The surface at issue was a largely helical patch with a short stretch of strand alongside, where charged and hydrophobic side chains lay close together. It belonged to a bacterial IS200/IS605 family transposase, and the binder was a nanobody. Every structure and every effect on binding described here was computed, and none was measured.

The target had this sequence: MPEDNIHCARGVSSLKAHLVLVPNYRRKVLTRKMLIRLESIFSTLMSKWEGSLVEFNGETDHVHLLIQYNPQTQLSKLINNLKTVSSRYLRKEFSDQINKDYSKKVFWTGGYFIASCGGVSVEQLKKYIQKS

The nanobody started as: EVQLVESGGGVVQPGGSLRLSCAASGFTLSDYGMYWYRQAAGIERELIAAISQLGLTYYVDSVKGRFTISRDNSENTMYLQMNSLRAEDTGLYYCARDNSDLESGTTLGGVASWGQGTLVTVSS

In silico complex, binder last:
């Protein structure tokens, strides 16, 4: 009963995970335009990794992704790719806004929150986002 | 084979409404971010509205509250509902698809395909 679709047993063709990324120093830098572009970038990257972006939400100071990915994927490499490529495109396309705060600094924090399917309620995720 | 066809433009009085359509073929519209641009005479195309794959929307300040972007995935068609039209809304309206190859070349990070445009004229 509590394991609807969120428990990733052996034999499932794909896994889901919640991922939260936070701009360095948790600055309120993400605009609506940036969020639209970030969703597109993440969706494209997930497809290149043979997965998908299932949900995307964002505020000025964080983004939340629900990703579906291949069980054989090295998740840490996937997440690093998502962070690196998205940072590169945001800096290129929104340079005036980004360079105010991040001229020569890493855009995303070094950390991220991730929880595989079966792990985390929306309420627990909100608490994590608020603590970061 | 990727095609975008705009329709619904026309002549309307100030304060009037129009609904633009963007019919897509050669790709599944819901797999991409989609945009509306407009171009007034002698001016570069400007992005005015966007809708993401997952339904997040964006509007420039000059149209916020008056225009609504939407789509019907079963018809593979995107729409722009334009209310409270003003003379400065006159122009050629284009729909556009986000760049799936991550190449940049536009204001919002890349437009891979354009429609041919539909003319909107707001005049008394």
């Amino acid at each position: 009963m509590p394991e609807d679709n969120i428990h990733c047993a052996r034999g499932v063709s794909s896994l889901k995970a919640h991922l939260v990324l936070v701009p360095n120093y948790r600055r309120k830098v993400l605009t609506r335009k940036m969020l639209i572009r970030l969703e597109s970038i993440f969706s494209t990257l997930m497809s290149k990794w043979e997965g998908s972006l299932v949900e995307f939400n964002g505020e000025t100071d964080h983004v939340h992704l629900l990703i579906q990915y291949n069980p054989q994927t090295q998740l840490s490499k996937l997440i690093n790719n998502l962070k690196t490529v998205s940072s590169r495109y945001l800096r290129k396309e929104f340079s005036d806004q980004i360079n105010k705060d991040y001229s020569k600094k890493v855009f995303w924090t070094g950390g991220y929150f991730i929880a595989s399917c079966g792990g985390v309620s929306v309420e627990q995720l909100k608490k994590y986002i608020q603590k970061s | 084979e990727v095609q975008l066809v705009e329709s619904g433009g026309g002549v309307v009085q100030p304060g009037g409404s129009l609904r633009l359509s963007c019919a897509a073929s050669g790709f599944t519209l819901s797999d991409y971010g989609m945009y509306w641009y407009r171009q007034a005479a002698g001016i570069e195309r400007e992005l005015i509205a966007a809708i993401s794959q997952l339904g997040l929307t964006y509007y420039v300040d000059s149209v916020k509250g008056r225009f609504t972007i939407s789509r019907d995935n079963s018809e593979n068609t995107m729409y722009l509902q334009m209310n409270s039209l003003r003379a400065e809304d006159t122009g050629l309206y284009y729909c556009a698809r986000d760049n799936s190859d991550l190449e940049s070349g536009t204001t919002l990070g890349g437009v891979a395909s354009w429609g041919q445009g539909t003319l909107v004229t707001v005049s008394s």

Residues were numbered sequentially along each chain, without an antibody numbering scheme. Each design was built on the baseline, the best design up to that point, and compared with it. The first baseline was the starting nanobody, which could not be placed on the target with confidence.

We began with p.Gln53Asn/p.Leu102Thr, which was predicted to weaken binding. It shortened an amide side chain in the binder's CDR2 and put a smaller, more polar residue in CDR3. Neither this design nor the baseline had a reliable placement, so contacts could not explain the result.

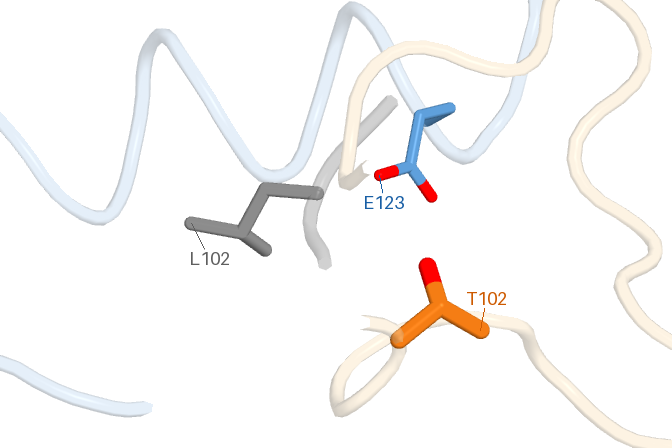
The p.Leu102Thr site near target Glu123, with the old binder laid onto the new pose; old side chains are gray, new ones orange and target residues blue. Dashes in these pictures mark polar contacts in a single prediction; the discussion ignores those that don't recur across predictions.

With p.Ser52Arg/p.Thr57Arg/p.Tyr58Trp, predicted affinity decreased. Two small hydroxyl residues in CDR2 became long and positively charged, and an aromatic ring grew. The binding mode remained uncertain, and the start stayed as the baseline.

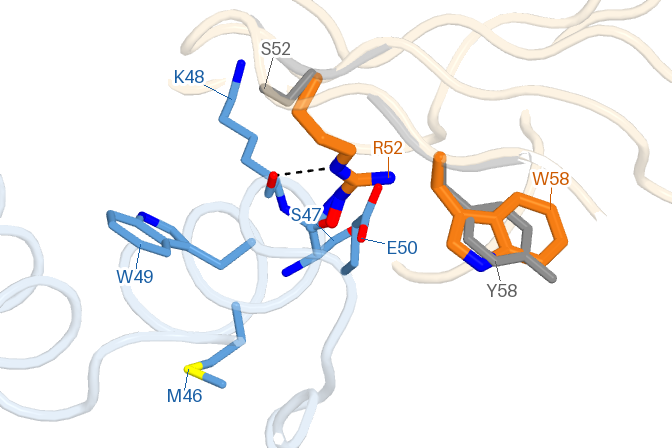
The p.Ser52Arg/p.Tyr58Trp sites near target Met46 through Glu50, with the old binder laid onto the new pose.

The pair p.Ser52Arg/p.Ser104Gln was predicted to be harmful. The same CDR2 arginine came this time with a longer polar side chain in CDR3, and neither could be assigned a dependable partner on the target.

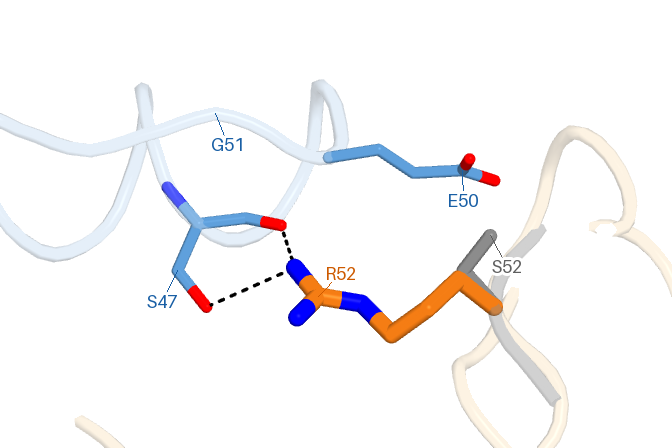
The p.Ser52Arg site beside target Ser47, Glu50 and Gly51, with the old binder superimposed on the new pose.

Next came p.Ser52Ile/p.Gln53Asn/p.Asp98Gln, and predicted binding was weaker. CDR2 traded a hydroxyl for a branched hydrocarbon and had its amide shortened, while CDR3 lost a negative charge. Without a trustworthy complex, the cause stayed open.

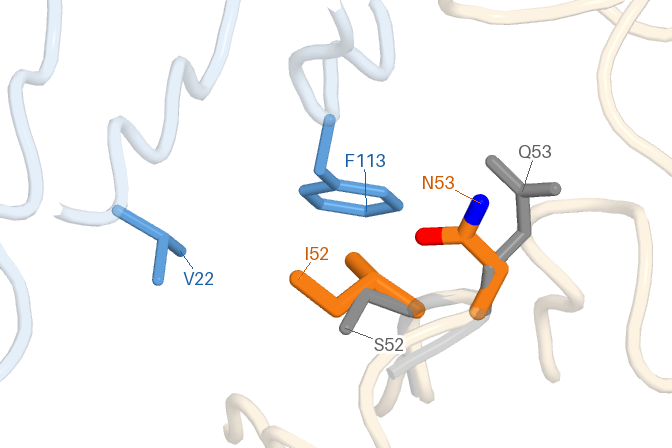
The p.Ser52Ile/p.Gln53Asn sites near target Val22 and Phe113, with the old binder laid onto the new pose.

For p.Leu56Phe/p.Tyr58Trp/p.Glu103Leu, predicted affinity fell. Larger aromatics in CDR2 and a leucine in place of a CDR3 acid added hydrophobic surface, but the nanobody still found no settled orientation.

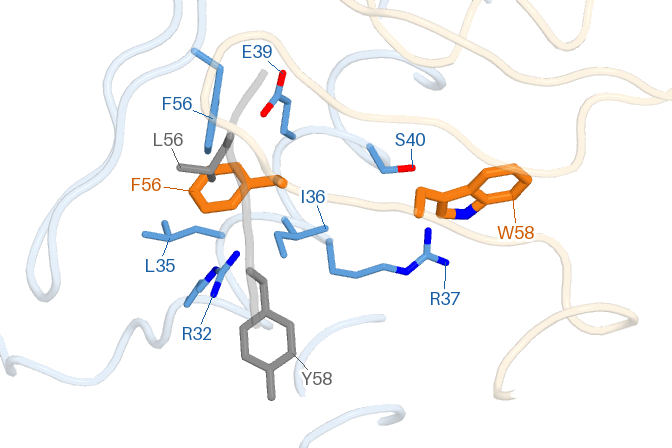
The p.Leu56Phe/p.Tyr58Trp sites with target residues including Arg32, Leu35, Ile36 and Phe56.

The design p.Ala50Ile/p.Ser52Asn was predicted to weaken binding. It enlarged two small CDR2 residues, and its placement was too doubtful to show why that hurt. None of the mutations so far was carried forward.

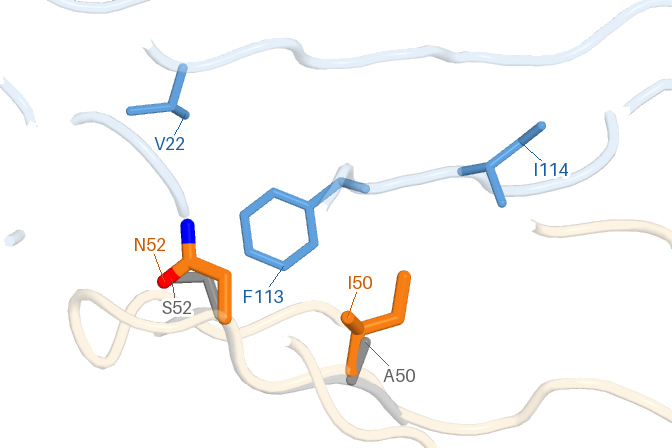
The p.Ala50Ile/p.Ser52Asn sites near target Val22, Phe113 and Ile114, with the old binder superimposed on the new pose.

With p.Leu56Met/p.Ser100Val/p.Gly110Ser, predicted binding was far stronger, and this became the baseline. The nanobody now had a well-defined position. In CDR2, Met56 lay against target Arg32, Leu35, Ile36 and Phe56. In CDR3, Val100 met target Thr44, and Ser110 rested on target Arg37. Methionine's flexible, unbranched chain may have fitted between helix and strand better than leucine's fork, although the three mutations came together and none could take the credit alone.

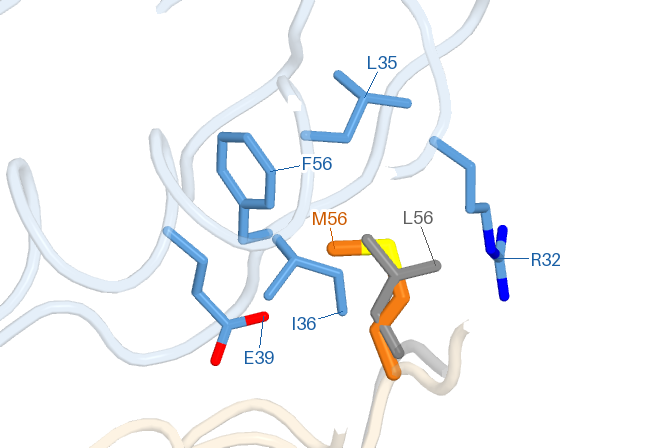
The p.Leu56Met site among target Arg32, Leu35, Ile36, Glu39 and Phe56.

On that background, p.Ala50Ile/p.Leu54Asn/p.Ser104Arg was predicted to be very harmful. In the baseline, binder Leu54 had leaned on target Glu39 and the target's strand residues Leu53, Glu55 and Phe56, with a backbone hydrogen bond to Glu39. Binder Ala50 had only grazed target Ile36, and binder Ser104 had no consistent partner. The new design lost its defined position, perhaps because polar asparagine could not replace leucine's packing, or because isoleucine crowded the helix.

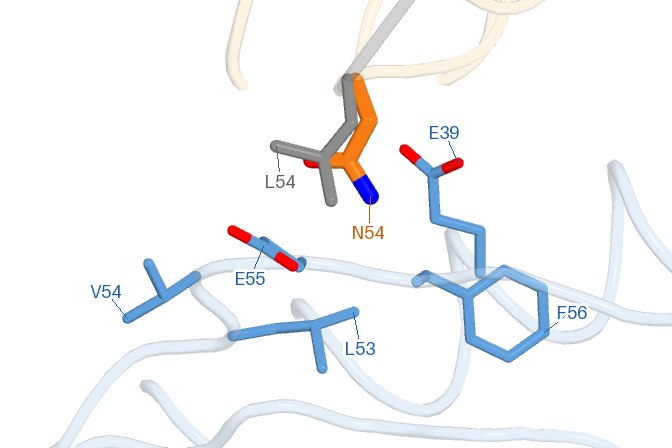
The p.Leu54Asn site by target Glu39 and Leu53 through Phe56, with the variant laid onto the baseline's pose.

In CDR3, p.Leu102Asp/p.Gly109Tyr/p.Ser110Arg sharply decreased predicted affinity, and no reliable complex remained. Binder Leu102 had sat among target Ile41, Thr44, Leu45, Val85 and Tyr89, a mostly hydrophobic patch where burying a carboxylate was probably costly. Binder Gly109 had brushed target Arg37 and Glu93, where a tyrosine might not have fitted, and the new binder Arg110 could have repelled target Arg37.

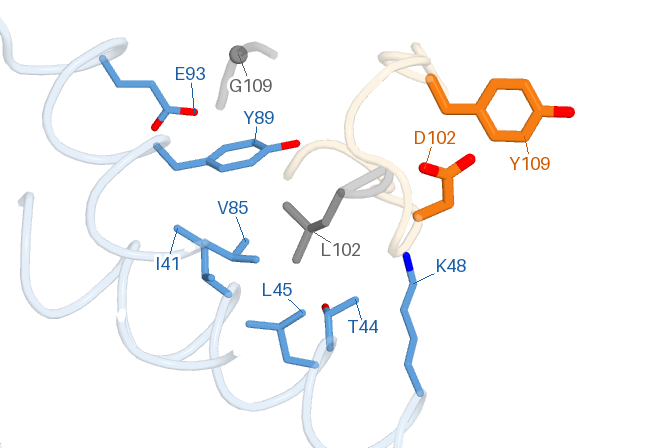
The p.Leu102Asp/p.Gly109Tyr sites near target Ile41, Leu45, Tyr89 and Glu93, with the variant laid onto the baseline's pose.

For p.Tyr35Asn/p.Asp98Asn, predicted binding was weaker. Binder Asp98 had formed a salt bridge with target Arg37 and a hydrogen bond with target Ser40. Neutral asparagine made only a hydrogen bond to that arginine, and binder Asn99 lost its backbone bond to it. In CDR1, position 35 gave up its light touch on target Ile36 and Arg37. Binder Tyr58 and Val100 gained some packing, apparently too little to offset the damaged polar network.

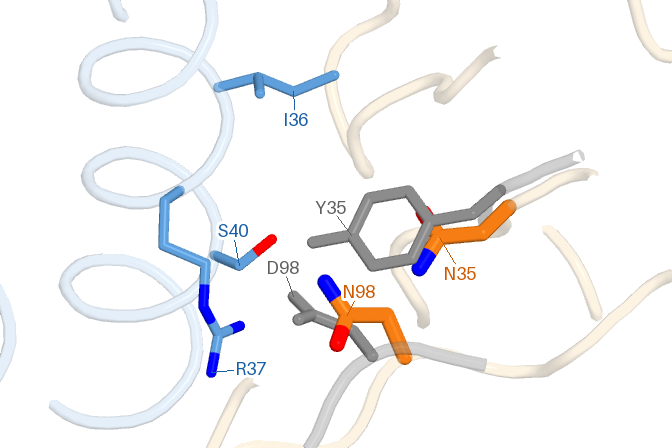
The p.Tyr35Asn/p.Asp98Asn sites with target Ile36, Arg37 and Ser40.

The combination p.Tyr58Phe/p.Asp98Ser was predicted to weaken binding greatly. Binder Tyr58, which had lain along target Arg32 and Lys33, lost only its hydroxyl, while binder position 98 again lost the charge that had paired with target Arg37. The nanobody's placement became uncertain. The missing salt bridge was a plausible cause, but the two effects could not be separated.

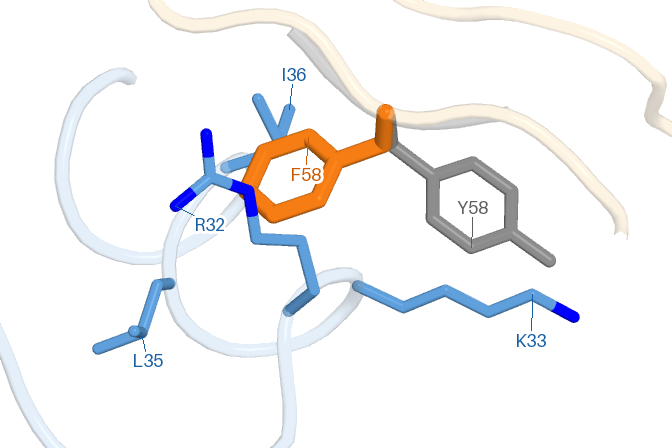
The p.Tyr58Phe site by target Arg32, Lys33, Leu35 and Ile36, with the variant laid onto the baseline's pose.

With p.Leu54Ile/p.Met56Gln, predicted affinity dropped steeply, and the binding mode was no longer clear. Binder Leu54 had covered the target's strand, and binder Met56 the nonpolar surface beside it. Isoleucine branched closer to the backbone, and glutamine kept roughly methionine's length with a polar tip, so shape, polarity or both may have been at fault.

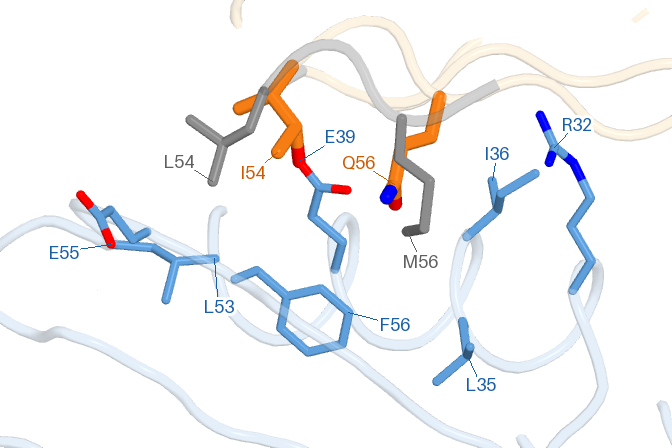
The p.Leu54Ile/p.Met56Gln sites with target residues including Leu35, Ile36, Glu39, Leu53 and Phe56.

Then p.Met56Phe/p.Thr57Phe was predicted to be strongly harmful. Next to the packed methionine, binder Thr57 had made a backbone hydrogen bond to target Arg32. With two rigid rings there, no convincing complex emerged, possibly because the loop was too bulky to lie against the helix. The baseline stayed as it was.

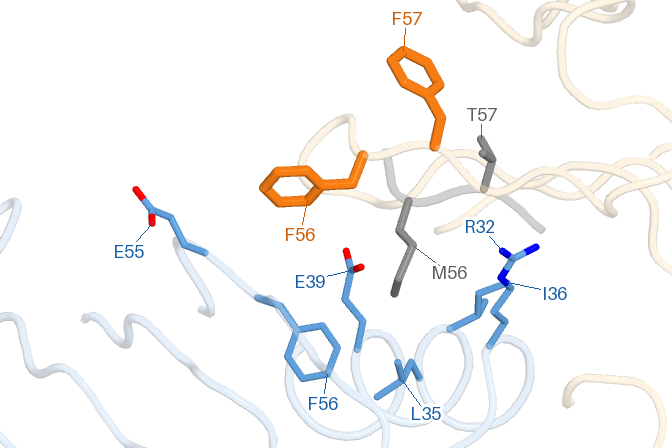
The p.Met56Phe/p.Thr57Phe sites with target residues including Arg32, Leu35, Ile36 and Phe56.

The pair p.Gln53Lys/p.Leu102Ile was predicted to strengthen binding, and both mutations entered the baseline. Binder Lys53 kept the backbone hydrogen bond to target Glu39 but lost glutamine's packing against target Ser40. Binder Ile102 held on to target Thr44, Leu45 and Tyr89 and added a backbone hydrogen bond to that tyrosine, while releasing target Ile41 and Val85. Elsewhere, binder Tyr58 reached target Ile36, binder Leu108 reached target Lys33, and binder Val100 left target Thr44. A positive charge near target Glu39 may have helped, but these mixed changes gave no clear explanation.

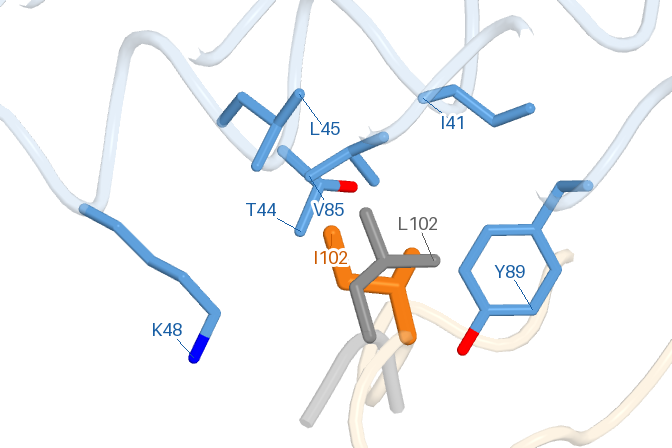
The p.Leu102Ile site among target Ile41, Thr44, Leu45, Lys48, Val85 and Tyr89.

For p.Lys53Leu/p.Met56Leu, predicted binding was much weaker, and neither mutation was kept. Binder Leu53 retained the backbone bond and lay against target Glu39 and Ser43, but offered the acid no opposite charge. Binder Leu56 still met target Arg32, Leu35 and Ile36, yet no longer reached target Phe56, which binder Leu54 now touched amid other shifts in packing. The lost charge and the shorter reach were both plausible costs.

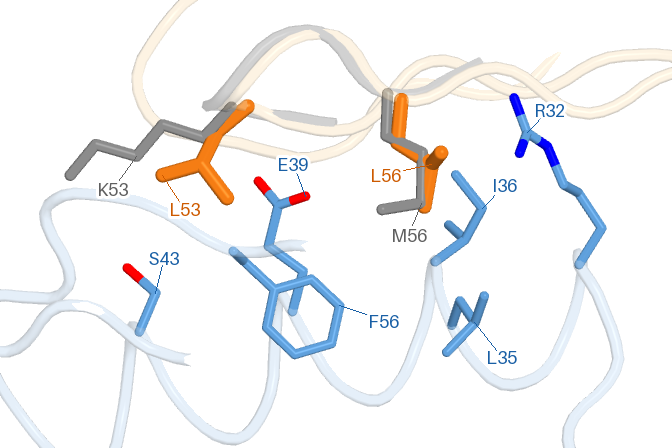
The p.Lys53Leu/p.Met56Leu sites with target Arg32, Leu35, Ile36, Glu39, Ser43 and Phe56.

With p.Gly33Ser/p.Ile102Leu, predicted affinity increased, giving a new baseline. In CDR1, Ser33 lightly touched target Ile36 and Ser40, where glycine had made no lasting contact. The restored binder Leu102 regained target Ile41 and kept the backbone bond to target Tyr89. Binder Ser110 also settled against target Arg37, while binder Leu108 left target Lys33. Since the swap between leucine and isoleucine had accompanied a gain in each direction, both seemed acceptable, and the partner mutations may have mattered more.

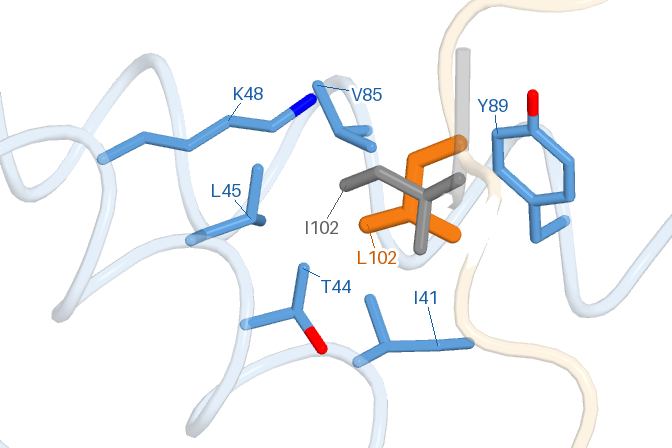
The p.Ile102Leu site among target Ile41, Thr44, Leu45, Lys48, Val85 and Tyr89.

That design was the best of the series, with a confidently modelled interface and far stronger predicted binding than the start. Its net changes were p.Gly33Ser/p.Gln53Lys/p.Leu56Met/p.Ser100Val/p.Gly110Ser.

Its sequence was: EVQLVESGGGVVQPGGSLRLSCAASGFTLSDYSMYWYRQAAGIERELIAAISKLGMTYYVDSVKGRFTISRDNSENTMYLQMNSLRAEDTGLYYCARDNVDLESGTTLGSVASWGQGTLVTVSS

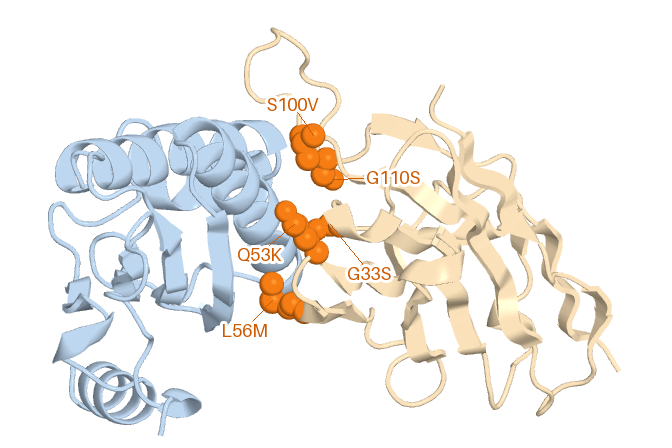
The whole final complex, with the target in pale blue, the binder in pale orange and the side chains that differ from the start as orange spheres.

So what did this target want from a binder? No mutation was tried alone, so each preference was an inference. In CDR2, the predictions favored a flexible hydrophobic Met56 that reached target Leu35, Ile36 and Phe56, with binder Leu54 against the strand and binder Tyr58 across target Arg32, Lys33 and Ile36. Target Glu39 anchored the loop, hydrogen bonding with binder Ser52 and making backbone hydrogen bonds with binder Lys53 and Leu54. That lysine also bonded to target Ser43.

In CDR3, the predictions favored a negative charge at position 98, facing target Arg37 and Ser40, and a branched hydrophobic residue at 102, against target Thr44, Leu45 and Tyr89. Binder Glu103 added a salt bridge to target Lys48.

The changes to avoid, as computed, were neutralizing binder Asp98, making position 102 polar or charged, replacing Leu54 or Met56 even with close relatives, and putting bulky side chains at binder positions 50, 52, 57, 109 or 110. Overall, the predictions favored medium-sized hydrophobic side chains on the target's nonpolar patches and acids opposite its Arg37 and Lys48.